# Mutating a nanobody against UPF0102 protein KDA11_01125

The target was UPF0102 protein KDA11_01125, from unclassified Candidatus Saccharibacteria.

Target sequence: MTNYSIGRYAEQVASEYLMNNGYKIVDRNWRTRWCEIDIVAHKNNCLYFCEVKYRKNTNHGHGLEYITKNKITKMQLSAELWVNTYSYEGDYSLSAISISGDNFILDSFIQSIT

Starting nanobody, numbered sequentially along the chain: QVQLVESGGGLVQAGDSLRLSCAASGRLDRIIAMGWFRQAPGKERERVASIFLRADVTDYADSVKGRFTISRDNAKRTLYLQMNTLKPEDTAVYYCAAGDRRGEDYWGQGTQVTVSS

Co-folded model of the target and the binder:
């Protein structure tokens, strides 16, 4: 499976998880020249800007190591651009989903990184 | 109304360094990001390096990591790209770009960089 198809499938797994947990998917693979957002989901009058990360290893280590201060800042700036582009004025949060292994198992879902 | 003017391009040999400059003028208060893009003959324009002006968060294409450095001088309203260890595959027209918080992008006219082997 190519890196492109792995990423696409991991994102699909993440979307299905969110929908099965009461989220509505508002946007996917939103790209500008400056930033990307994997999934925009909605639940309980709040938007969740979700980053999806796939790891080949099935280790239960620190699935959150990729969420550095720098990454959080990029995610926040991306969310701000989205909300301005679509004139959204409600609440929103930054979220993360970690998926790993050949079976694409969801390791973790952090609804709010704040 | 944002104007971007690139300079510093030229013909160099593989292994050389080159520094590009981008002078920015106009309504800069709404700009959230600036960066360098390049387009080689027959290829799509690709991002080389970018910087988010809040917190100076940088990002680089994998092909230039460790060789290129984006920086800026706010007093001079100038964006820089330091290009070290240049390779023939770095040959392209390099464009300065800026994005505002409403999704509008602004582009310079480009500066040619040619790296001979």
């Amino acid at each position: 499976m190519t890196n492109y198809s792995i990423g696409r499938y991991a994102e699909q797994v993440a979307s299905e998880y969110l929908m099965n947990n009461g989220y509505k998917i508002v946007d996917r693979n939103w790209r500008t020249r400056w930033c990307e957002i994997d999934i925009v989901a909605h639940k309980n009058n709040c938007l969740y800007f979700c980053e999806v990360k796939y790891r080949k290893n099935t280790n239960h280590g620190h699935g959150l190591e990729y969420i550095t201060k720098n990454k959080i800042t990029k995610m926040q700036l991306s969310a701000e651009l989205w909300v301005n582009t679509y004139s959204y004025e409600g609440d929103y949060s930054l979220s993360a989903i970690s998926i790993s292994g050949d079976n694409f198992i969801l390791d973790s879902f952090i609804q709010s990184i704040t | 109304q944002v104007q971007l003017v690139e300079s510093g391009g030229g013909l160099v040999q593989a292994g050389d360094s080159l520094r590009l400059s981008c002078a920015a003028s106009g309504r800069l208060d709404r700009i959230i990001a600036m960066g360098w893009f390049r387009q080689a003959p027959g290829k799509e324009r690709e991002r080389v390096a970018s910087i988010f002006l809040r917190a100076d968060v940088t990002d680089y294409a994998d092909s230039v990591k460790g060789r290129f450095t984006i920086s800026r001088d706010n007093a001079k309203r100038t964006l820089y790209l330091q290009m070290n260890t240049l390779k023939p595959e770095d040959t392209a027209v390099y464009y300065c770009a800026a994005g505002d918080r409403r999704g509008e992008d602004y582009w310079g006219q480009g500066t040619q960089v040619t790296v001979s082997s």

All structures and binding outcomes here are predictions, with no experimental measurements behind them.

## G to L at position 99

The binder's G99, in CDR3, only grazed target W34. The calculation favored leucine, and this design became the template. L99 packed against target W34 and L81, probably filling hydrophobic space that glycine had left empty. Elsewhere, the binder's R101 gained a backbone hydrogen bond to target N84, while its F52 lost contact with W34.

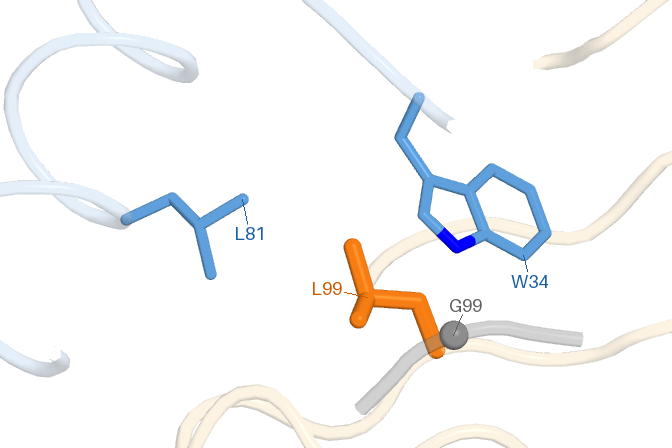
G to L at position 99 beside target W34 and L81, with the old side chain gray, the new one orange and target residues blue. Here and below, any dashes link polar atoms that lie close in one sampled model; the text follows the consensus of the predictions, so the two can differ.

## A to Y at position 33

In CDR1, the binder's A33 rested against target W34. Tyrosine was strongly disfavored, and the template stayed. No reliable binding arrangement emerged, perhaps because a large ring could not fit where a methyl group had sat.

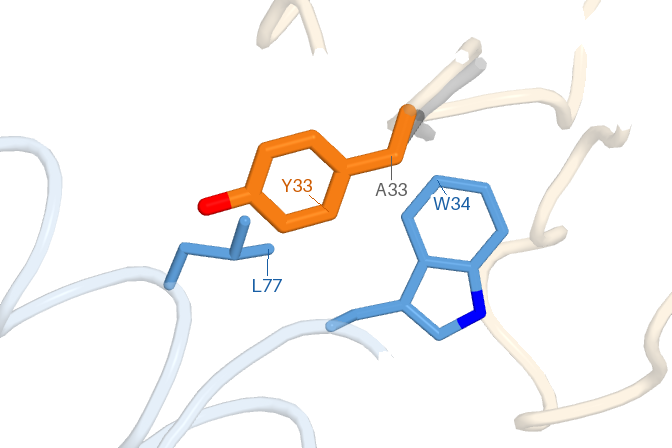
A to Y at position 33, with target W34 and L77.

## R to E at position 54, L to K at position 99

The binder's R54, in CDR2, formed a salt bridge with target E80, and its L99 lay against target W34 and L81. The calculation strongly disfavored this pair and could not place the binder with confidence. An acid facing E80 or a charge in the hydrophobic patch could each have been responsible.

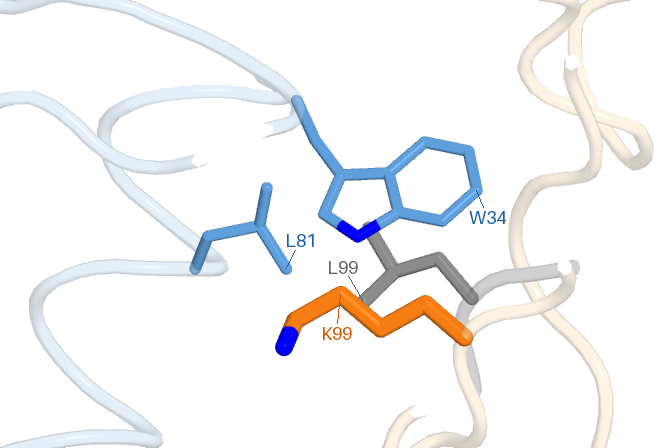
L to K at position 99, with target W34 and L81.

## E to R at position 104, D to T at position 105

In CDR3, E104 had no lasting target contact, while D105 made a salt bridge with target R33 and a hydrogen bond to target W34. This design was favored and became the template. R104 also stayed off the target. T105 gave up the salt bridge but kept the hydrogen bond and added packing on W34. Threonine's hydroxyl and methyl may suit that ring, though the pair also removed two negative charges, and neither mutation was tested alone.

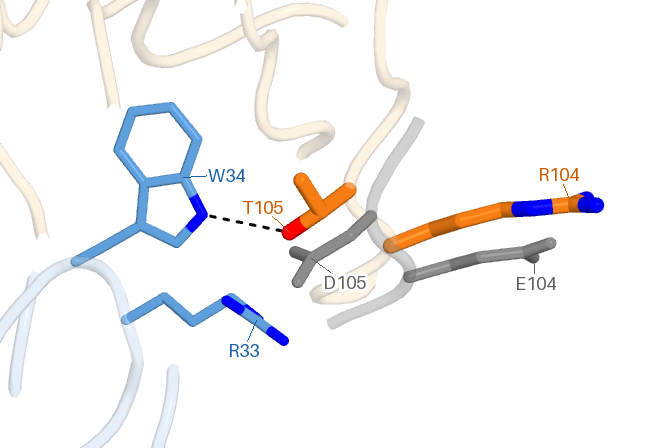
D to T at position 105 and E to R at position 104, with target R33 and W34.

## F to W at position 52

The binder's F52, in CDR2, leaned on L77 in a target helix. Tryptophan was favored by the calculation and carried forward. W52 kept that contact and reached target C35, so the larger ring likely covered more nonpolar surface. The binder's framework R47 also gained a hydrogen bond to the backbone of target W34.

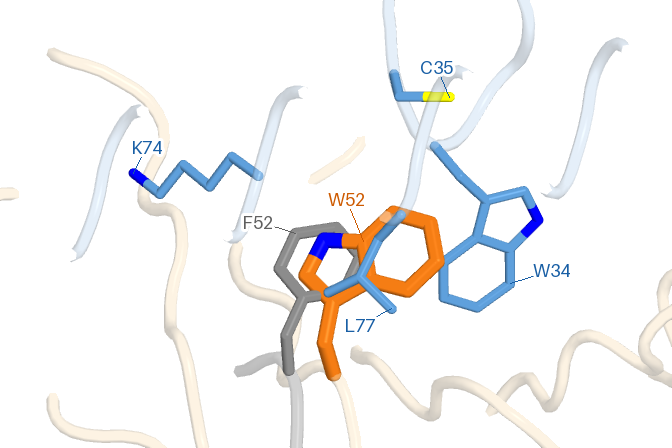
F to W at position 52, with target W34, C35, K74 and L77.

## G to Y at position 35, G to D at position 103

Both binder glycines made only glancing contact, G35 in CDR1 with target W34 and G103 in CDR3 with target L81. Together the mutations were heavily disfavored, with no dependable placement of the binder. Tyrosine may have crowded W34, but the aspartate's share is unknown.

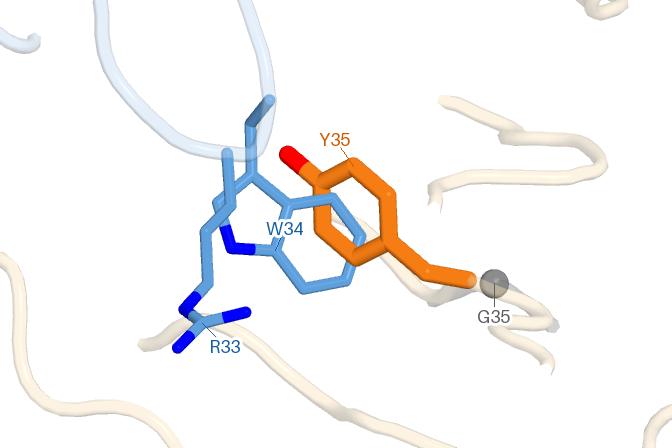
G to Y at position 35, laid onto the earlier design's pose, with target R33 and W34.

## R to S at position 54, R to Q at position 101

The template's R54 paired with target E80, and R101 in CDR3 hydrogen-bonded to target N84 through its backbone. The calculation was indifferent, so the template remained. S54 merely brushed target L77, suggesting that the salt bridge was dispensable here. Q101 kept the backbone bond, which needs no particular side chain.

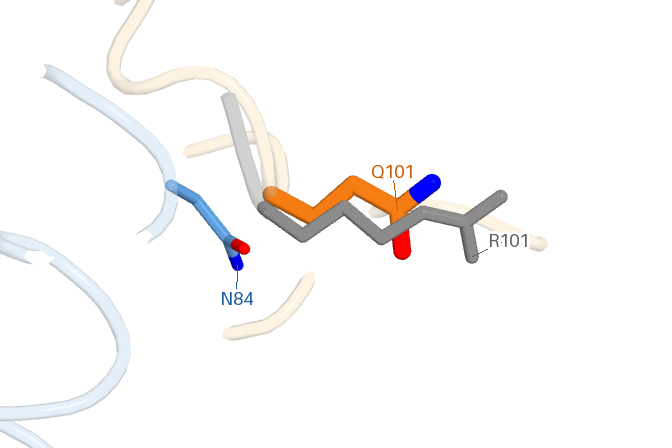
R to Q at position 101, with target N84.

## R to K at position 54, G to R at position 103

Here the binder's R54, partner of target E80, changed along with G103, which skimmed target L81. The design was strongly disfavored. K54 held no steady contact despite its charge, and the binder's W52 shifted from target C35 to W34. R103 packed on target L81 and T85 and hydrogen-bonded to the N84 backbone. Those gains came in a poorer design, with neither mutation clearly to blame.

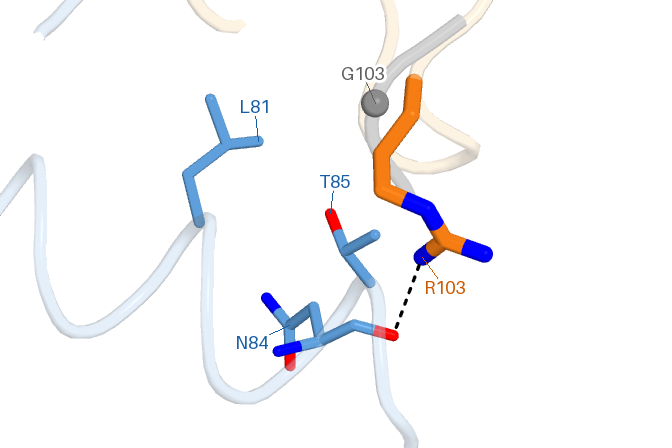
G to R at position 103, with target L81, N84 and T85.

## L to S at position 99, T to I at position 105

The template's L99 and T105 both packed on target W34, with T105 also hydrogen-bonding to it. The calculation disfavored the pair. S99 still touched W34 and hydrogen-bonded to it, while I105 packed on target R33 instead. The binder's R102 gained a hydrogen bond to target S87, and its D59 lost packing on target K74. Less nonpolar cover around W34 was a plausible cost.

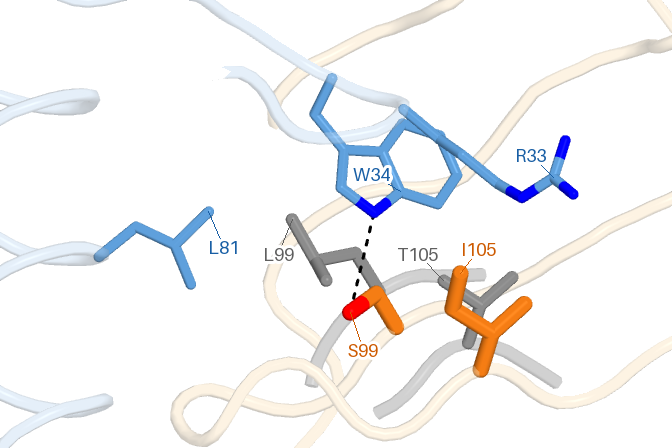
T to I at position 105 and L to S at position 99, with target R33, W34 and L81.

## T to Q at position 58

In CDR2, the binder's T58 made a backbone hydrogen bond to target K74. Glutamine was neither favored nor disfavored and was not kept. Q58 hardly reached K74, so that bond apparently contributed little.

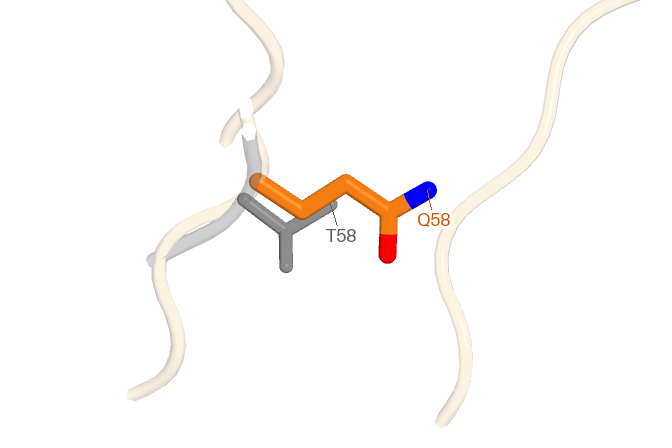
T to Q at position 58, with no target residue near enough to draw.

## V to T at position 57

The binder's V57, also in CDR2, nestled against target T73 and K74. Threonine was disfavored. T57 only grazed target N70, and the binder's D59 lost packing on K74, although its A55 picked up T73. Threonine is shaped like valine, so the site probably preferred a methyl to a hydroxyl.

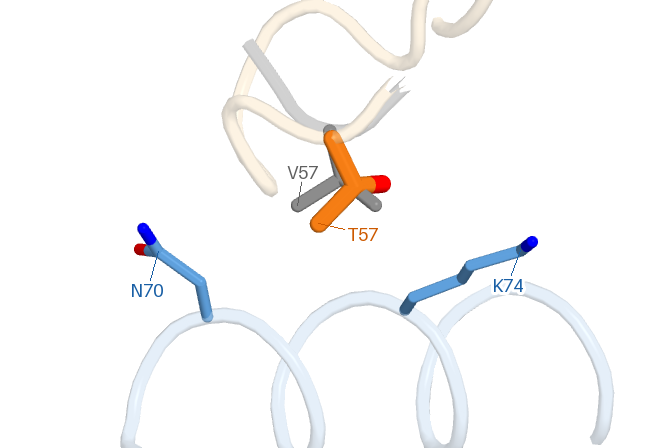
V to T at position 57, with target N70 and K74 and the old binder laid onto the new pose.

## R to M at position 54

This mutation changed only the binder's R54, the partner of target E80. The calculation disfavored methionine, which found no stable contact. Since a serine design had tolerated losing the salt bridge, that loss seemed an incomplete explanation. A long side chain without a partner may have been less suitable than a short polar one.

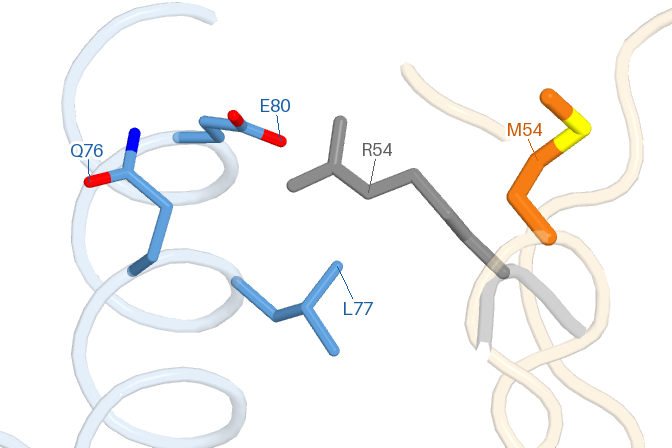
R to M at position 54, with target Q76, L77 and E80.

## R to S at position 54, G to E at position 103

The starting points were again the binder's R54, paired with target E80, and G103, just touching target L81. The outcome was level with the template, which stayed. S54 brushed target L77, and E103 packed on target T32 and L81. Position 103 could evidently hold a side chain, at least alongside S54.

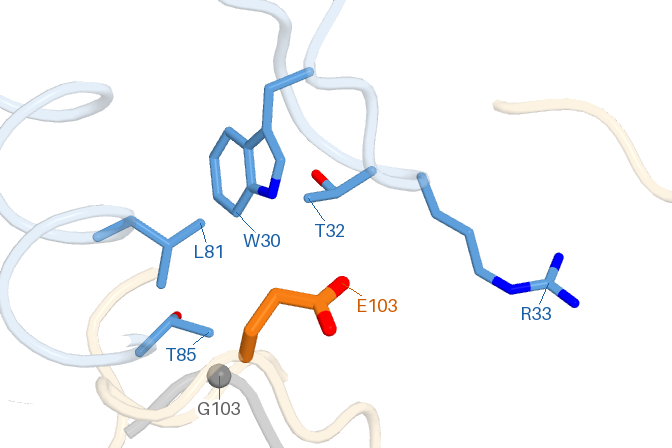
G to E at position 103, with target W30, T32, R33, L81 and T85.

## R to S at position 101

The binder's R101 met target N84 through a backbone hydrogen bond. Serine left the prediction essentially unchanged and was not adopted. S101 only skimmed target L81 and N84, suggesting that even the backbone bond was optional.

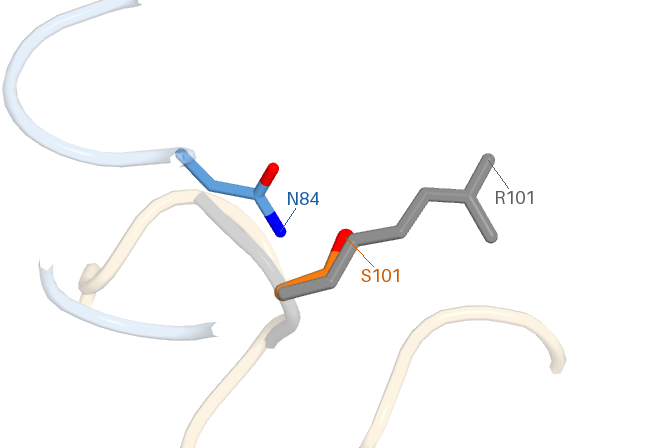
R to S at position 101, with target N84.

## R to N at position 101

The same binder arginine, bonded to target N84, next became asparagine. The calculation showed no preference, and the template stood. N101 retained the backbone bond, consistent with a position open to several polar residues.

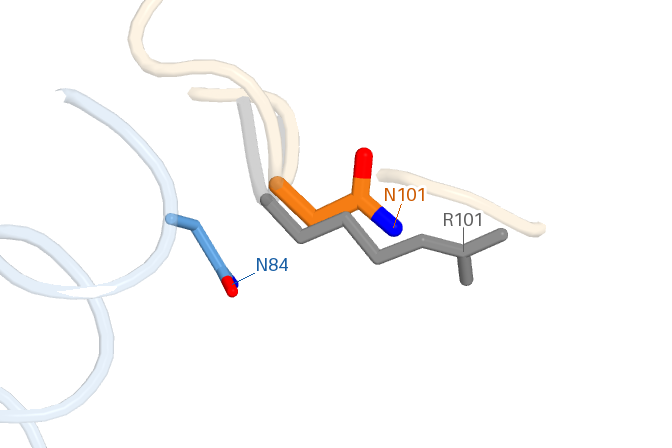
R to N at position 101, with target N84.

## A to L at position 97

At the base of CDR3, the binder's A97 sat against target W34. Leucine was strongly disfavored. L97 still touched W34 and the binder's W52 gained contact with it, but F37, R47 and T105 all lost theirs. The extra bulk probably displaced the target's ring from its pocket.

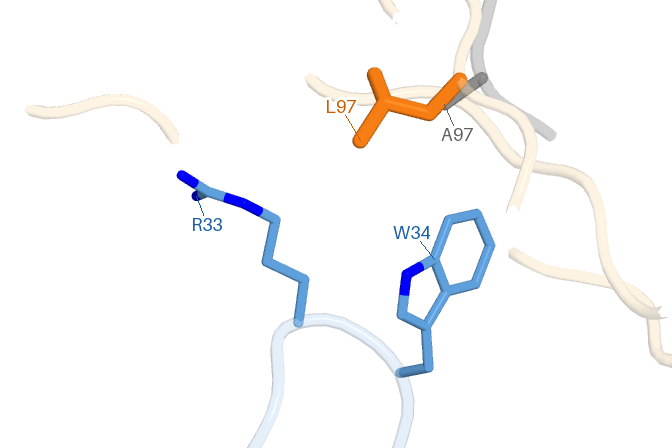
A to L at position 97, with target R33 and W34.

## A to D at position 97, R to T at position 101

The template's A97 touched target W34, and its R101 bonded to target N84. The calculation heavily disfavored this design. D97 packed on W34 and formed a salt bridge with target R33, but the binder's F37, R47 and T105 again lost W34, and its R45 came near the like-charged R33. T101 scarcely touched N84. Given the tolerance at 101, aspartate was the likelier cause.

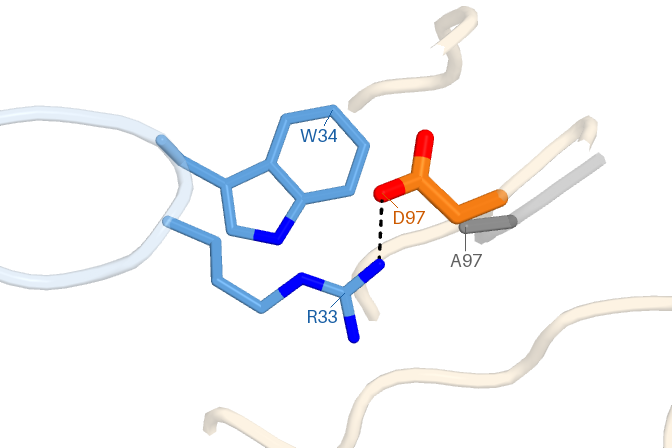
A to D at position 97, with target R33 and W34.

## S to L at position 50

The binder's S50, in CDR2, also bordered target W34. Leucine came out about even and was not carried forward. L50 packed on W34, as did the binder's W52, while its R47 gained a hydrogen bond to the target R33 backbone and a salt bridge with target E36. This side of the pocket seemed to have room, though the extra contacts brought no predicted advantage.

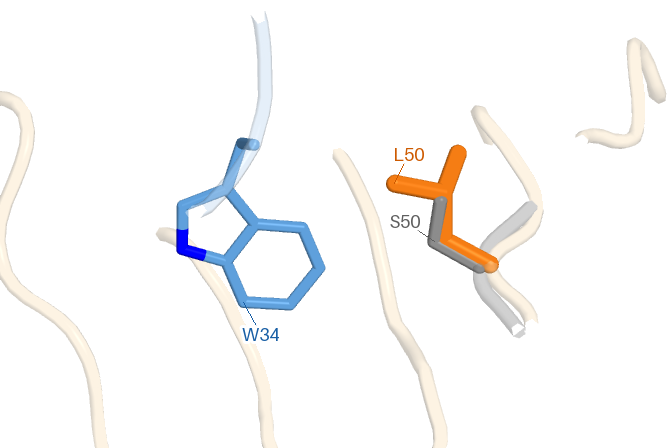
S to L at position 50, with target W34.

## The final design

The best design carried F to W at position 52, G to L at position 99, E to R at position 104 and D to T at position 105. The calculation strongly favored it over the start, with moderate confidence in the interface.

Final sequence: QVQLVESGGGLVQAGDSLRLSCAASGRLDRIIAMGWFRQAPGKERERVASIWLRADVTDYADSVKGRFTISRDNAKRTLYLQMNTLKPEDTAVYYCAALDRRGRTYWGQGTQVTVSS

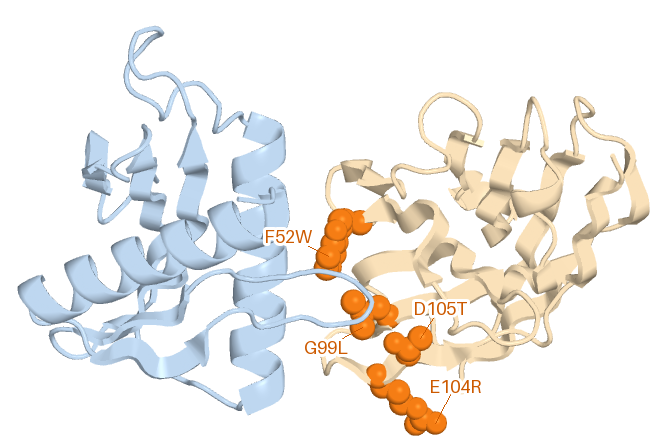
The final complex, with the target pale blue, the binder pale orange and side chains that differ from the start as orange spheres.

## What the predictions favored against this target

The predictions favored a close-fitting pocket around W34 in the target's loop, lined by the binder's A33, F37, S50, A97, L99 and T105. Binder R47 held the W34 backbone, and F37 and W107 lay against target R33. Positions 33 and 97 did best with alanine, and 99 with hydrophobic leucine. Threonine at 105 was favored together with arginine at 104.

Along the target's helical surface, the calculation preferred a large aromatic at binder position 52, spanning L77 and loop residue C35, and nonpolar valine at 57 against T73 and K74. Binder D59 kept a salt bridge to K74. Position 54 worked with arginine facing E80 or, in paired mutations, with serine. Positions 50, 58 and 101 tolerated the substitutions tried alone.

The changes to avoid were bulk at 33 or 97, methionine at 54 and a polar residue at 57. Tyrosine at 35, aspartate at 97, lysine or serine at 99, isoleucine at 105, glutamate or lysine at 54, and aspartate or arginine at 103 appeared only in disfavored pairs, so they were suspect without being individually implicated. New salt bridges or hydrogen bonds did not rescue designs that disturbed the predicted fit around target W34.